# Editing a minibinder against a Siphonobacter MarR family regulator

The binder covered a largely helical surface of a MarR family transcriptional regulator from Siphonobacter, where a hydrophobic patch lay among basic and acidic side chains. All structures and effects on binding described here came from computational prediction, not from laboratory measurement.

Target sequence: MKKLTEDIIVTNLESQLGNSVAISFNMVNMLMVRLLDREYIRRGFTFQFDQVPVLAIVHLAGDSLLSQQDIATLIKRDKSSVRRSLQVLERDGYVQTLADTADKRKKLIRLTDKGKLVVEMAFSTASRFDDFLAKELSTDELDQLNQTLKKMHALYERQLAD

Starting binder, 92 residues: DDFDDDDREKRRRLRAAARELLPIVEQLFEVLDNNDDDDDERKERLRRVYHRLARLKDKLLDLADDVGIDDDEFDDLMDQIRILMRVLRELI

This is the structural model for those sequences.
């Protein structure tokens, strides 16, 4: 019973992968995220890939301190999700919370020295994933994929702005 | 066959050197997580990590000279070490 049900599910999934760009993209993304999370564990990081955008935006802000709301707006995530990510990142020593001198109820976020280190390592890890693909896919395949993804990104942004 | 055995031994040495990196990163995180050290103690501990990275880097470069490495794993290790050493220079 369970084995037969699993076989039917796998067969339907394989059919959907061959027939849908949206499903195929999501499945590829899920596998990429799992591979990156595995590499983060191997490097001793305690954060997961879905927390990298929070670290990245705080890093890119440089000396400009961002609030939780600023981060949520910039990375297009809801504030409660960002707060949960920041709690984990602060617990593990990657970020710290500072009081805003103008509004002491407002919390500002900065990277620790550990946080600066791991953000740069996380970027390097993602870059190595592209190198892995380059061993198996041709330059033409990768260029066409990037061009198509840029077109999809622009199309989806226009739809959301509608 | 002798070529194959030699390549296998060189790759084994590369993987052994690669395994040395994680303990060094763990040592670095311990230093960075410790808020009790004064600035001089912290910088001295950071210098010890930097020297461990430099020794590992030299070991990896020696291995590359022996085998003429064109290897993504080697390039990844060197990128990680370069990033770590650059950040450590800024902290010391």

The binder engaged the target mainly through its first and third helices. Each trial applied several edits to the incumbent, the best design up to that point, and was compared with it. Edits always refer to binder residues.

## Trial 1

With F29Q/R42K/D76S/V87A in place, the binder was predicted to bind worse, and the starting design was retained. F29, in helix 1, had rested against target F45, K114, L117 and V118, and V87, in helix 3, against target L117. Binder R42 and D76 had formed salt bridges with target D113 and R43, respectively. The variant could not be placed reliably on the target. Exchanging an aromatic ring for a polar amide at the hydrophobic patch may have been costly, but no edit was tested alone.

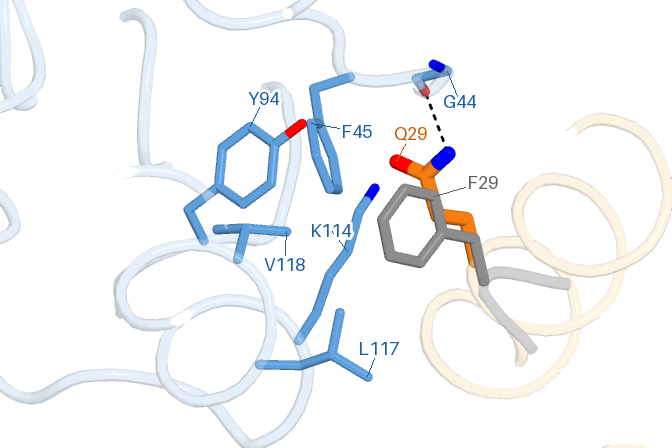
F29Q near target F45, K114, L117 and V118, with the old side chain in gray, the new one in orange and target residues in blue. Here and below, any dashes link polar atoms that lie close in one sampled model; some don't hold up in repeat predictions, and the text doesn't count them.

## Trial 2

Carrying L22Y/D72E/Q80D, the binder was essentially unchanged in predicted binding, so the incumbent stood. Q80, in helix 3, had lain against target R43 and M121; aspartate kept the M121 contact and paired with R43 and R128. However, binder D76 lost its bridge to target R43, and E72 kept the bridge to target K135 but lost the backbone hydrogen bond to R128. Position 22 remained peripheral. Gains and losses may have cancelled.

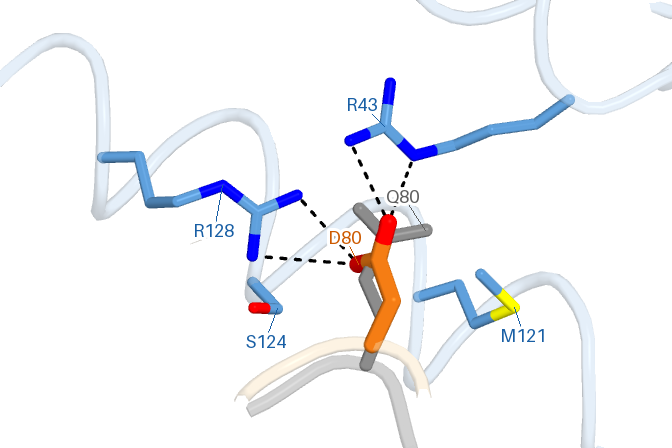
Q80D beside target R43, M121, S124 and R128.

## Trial 3

Introduced into the starting binder, D75K/Q80D/V87N was a large predicted improvement and became the incumbent. D80 again paired with target R43 and R128. N87 preserved the valine's contact with target L117 and added hydrogen bonds to K116 and E120, as an amide can both accept and donate. Binder E90 gained a bridge to target K116, whereas K75 had no persistent partner. Because Q80D had also appeared in a neutral trial, the gain probably depended on the combination.

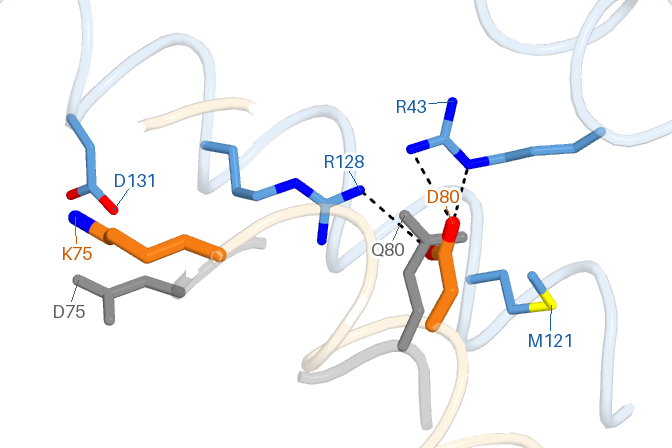
Q80D and D75K with target R43, M121, R128 and D131.

## Trial 4

With L22E/L84A/E90K in place, the binder was expected to bind about as well, and the edits were not kept. Shortening L84 in helix 3 left only slight contact with target L117 and M121, although binder L28 regained contact with L117. K90 lost the bridge to target K116, and E22 had no lasting contact. Neither the bulk at 84 nor the acid at 90 appeared essential.

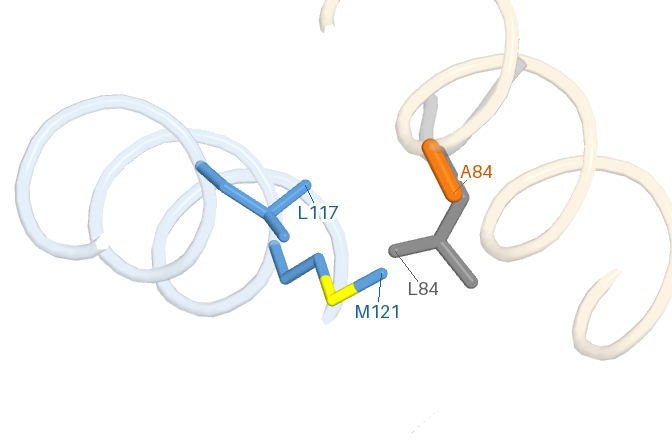
L84A facing target L117 and M121.

## Trial 5

Carrying K10L/L77V/D80L, the binder was impaired in predicted binding and was set aside. Positions 10 and 77 lacked persistent target contacts before and after. L80 still lay against target R43 and M121 but could not pair with R43 or R128. This lost charge pairing was the likeliest cause, despite a new bridge from binder E73 to target R42.

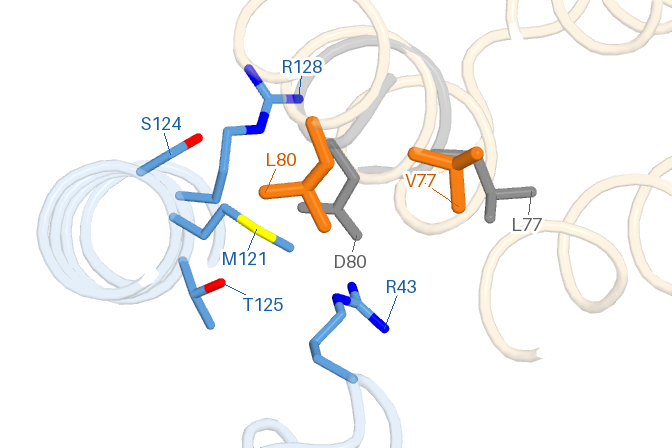
D80L and L77V near target R43, M121 and R128.

## Trial 6

Introduced into the incumbent, L28F/D76E/N87A was predicted to be neutral and was not adopted. F28 made fuller contact with target L117. E76 remained against target R128 but lost its salt bridge and lay near the like-charged target E39. A87 gave up the hydrogen bonds to target K116 and E120, and binder E90 lost its bridge. The added hydrophobic contact may have offset these polar losses.

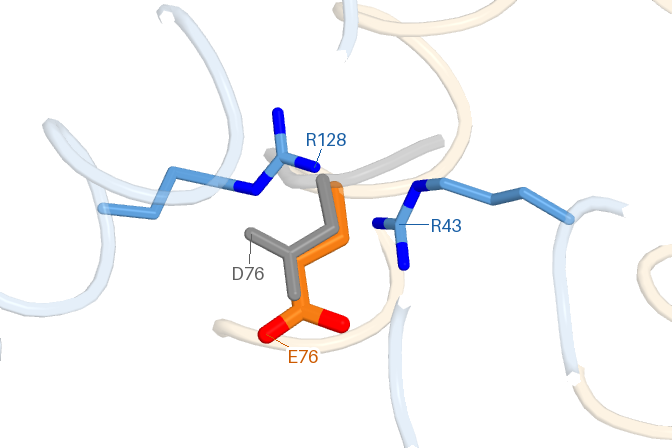
D76E beside target R43 and R128.

## Trial 7

With L32D/D79E/D80E in place, the binder was predicted to bind far worse, and the incumbent remained. L32, in helix 1, had rested on target D113 and K114, while D79 had paired with target R128, and D80 with R43 and R128. No dependable binding geometry emerged. Aspartate at 32 may have been repelled by target D113, and the longer glutamates may have fitted the arginines poorly.

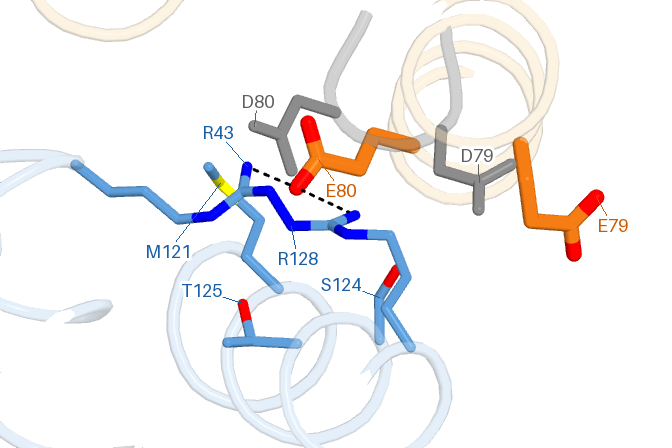
D80E and D79E near target R43, M121 and R128.

## Trial 8

Carrying D33Q/K75E/D80V, the binder was severely impaired in modelled binding and was rejected. The edits removed the charges that had linked D33 to target K114 and D80 to target R43 and R128; K75 had lacked a regular partner. The variant's placement was uncertain, so weakened electrostatic anchoring of both helices remained an inference.

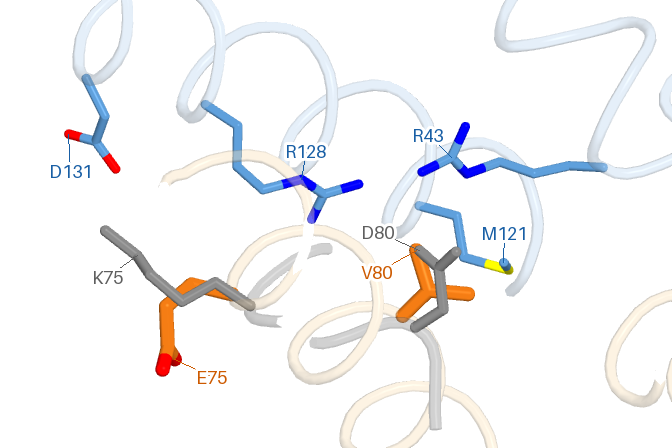
D80V and K75E, laid onto the earlier design's pose, near target R43, M121, R128 and D131.

## Trial 9

Introduced into the incumbent, R42E/L84E/E90A/L91K was a large predicted setback and was discarded. Binder R42, in helix 2, had paired with target D113, which L91 also touched. L84 had contacted target L117 and M121, and E90 had bridged to K116. No reliable complex was obtained. Plausible liabilities were an acid facing target D113 and another on the hydrophobic patch, where alanine had been tolerated.

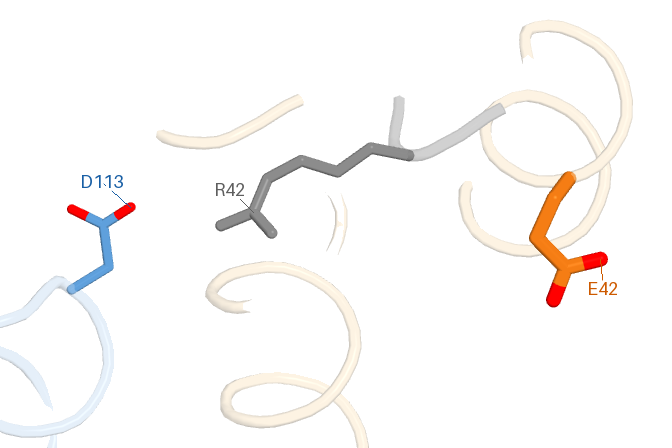
R42E, laid onto the earlier design's pose, beside target D113.

## Trial 10

With Q27D/D72L/D80L/E90K in place, the binder was expected to bind worse, leaving the incumbent unchanged. L72, in helix 3, traded a bridge to target K135 for contacts with D131, F132 and K135. Position 27 stayed clear of the target, and K90 lost the bridge to target K116. As in trial 5, L80 forfeited pairing with target R43 and R128, a loss that binder D76 apparently did not repair by bridging to R43.

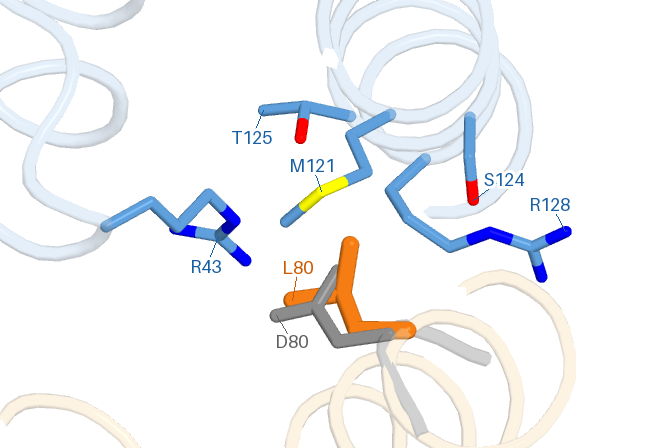
D80L near target R43, M121 and R128.

## Trial 11

Carrying D72W/E73Y/D79E/D80Y, the binder was impaired in predicted binding and was not retained. W72 touched target F132 instead of pairing with K135, and Y73 found no partner. Y80 contacted target R43, F45 and M121 and hydrogen-bonded to the R43 backbone, but its salt bridges were gone. E79 only grazed target S124 and R128. Aromatic contact seemed a poor substitute for short acids beside these arginines.

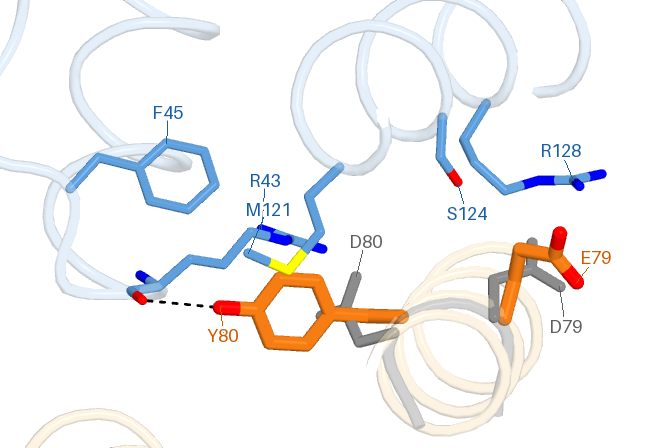
D80Y and D79E with target R43, F45, M121, S124 and R128.

## Trial 12

Introduced into the incumbent, L21M/D72L/R82Q/L84A was a predicted improvement and was carried forward. L72 again exchanged its salt bridge for contacts with target D131, F132 and K135, this time with D80 retained. Binder K75 now paired with target D131, D76 with target R43, and L28 touched target L117. M21 and A84 contacted the target only lightly, and Q82 had no steady partner. Leucine's fit against the F132 ring probably helped, though its contribution was not isolated.

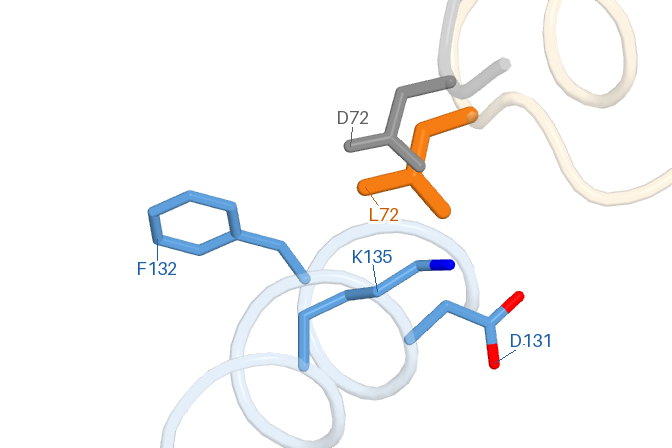
D72L against target D131, F132 and K135.

## Trial 13

With M21A/L28F/L72N/N87W in place, the binder was predicted to bind far worse, and the incumbent stood. N72 touched only target K135, losing D131 and F132, while binder K75 and D76 lost their bridges to target D131 and R43. W87 lay against target K116 and L117, keeping a hydrogen bond to E120 but not K116. F28 stayed on target L117, and A21 lost a marginal contact. The polar residue at 72 or the bulk at 87 may have unsettled helix 3.

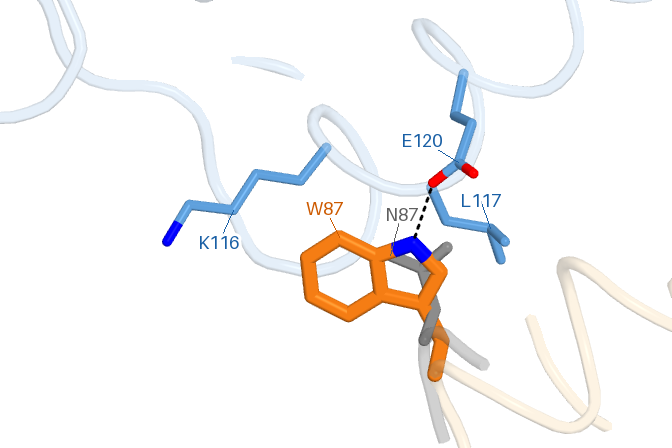
N87W beside target K116, L117 and E120.

## Trial 14

Carrying L32V/K75E/D80S/N87R, the binder was strongly impaired in computed binding and was rejected. Its position on the target was unresolved. The edits shortened the side chain against target D113 and K114, reversed the charge paired with target D131, removed an acidic partner of target R43, and replaced the hydrogen-bonding amide with a cation near target K116. Any of these could have contributed.

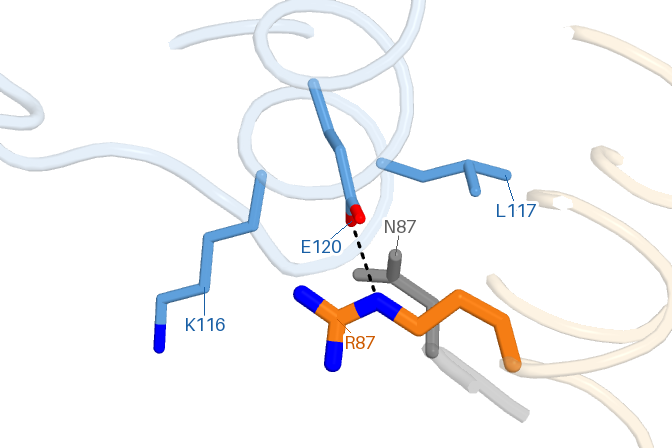
N87R near target K116, L117 and E120.

## Trial 15

Introduced into the incumbent, V25T/E44A/D62A/I69E was a predicted improvement and was adopted. T25, in helix 1, brushed target R43 just as valine had. Positions 44 and 62 in helix 2 and loop position 69 had no persistent target contact before or after. The contacts did not explain the gain.

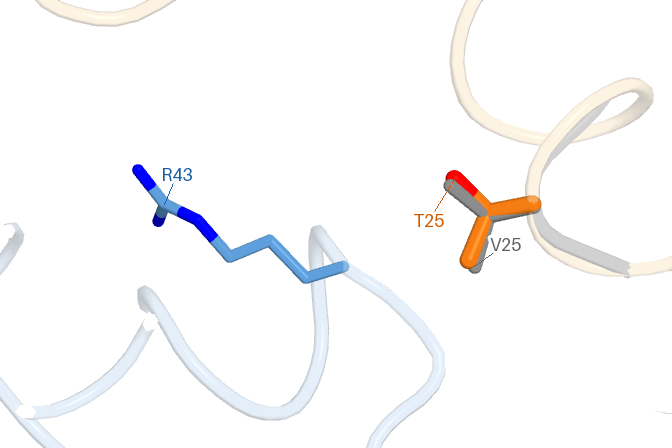
V25T beside target R43.

## Final design and target preferences

The best design combined the edits of trials 3, 12 and 15. It was predicted to bind far better than the start, with a confidently modelled interface.

Final sequence: DDFDDDDREKRRRLRAAAREMLPITEQLFEVLDNNDDDDDERKARLRRVYHRLARLKDKLLALADDVGEDDLEFKDLMDDIQIAMRNLRELI

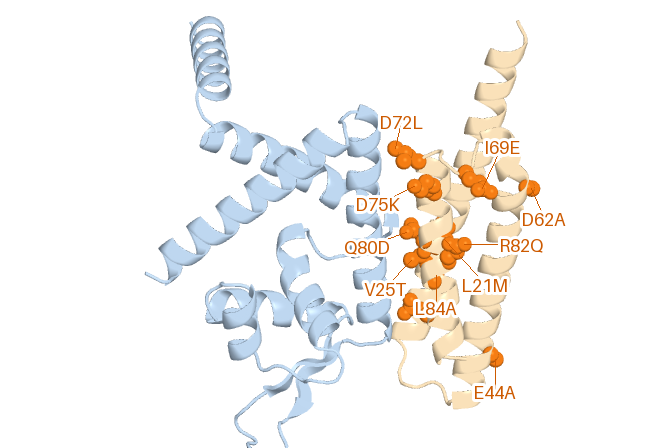
The final complex, with the target in pale blue, the binder in pale orange and side chains that differ from the start as orange spheres.

The predictions favored an acidic cluster at binder positions 76, 79 and 80, facing target R43 and R128. Every variant that replaced D80 fared worse, although always alongside other edits. Nearby, the favored design placed L72 against target F132 and K135, and K75 opposite target D131.

Binder L28, F29, L32 and I83 supplied hydrophobic contact across target F45, K114, L117, V118 and M121. Around them, binder D33 paired with target K114, and binder R42 with target D113. N87 suited target K116 and E120, although alanine was tolerated there in one combination, as was losing the acid at 90. Position 84 could be small.

The predictions argued against combinations that removed the aspartate at 80, put polar or charged groups at 29, 32 or 84, placed acids opposite target D113 or D131, or installed bulky residues at 87.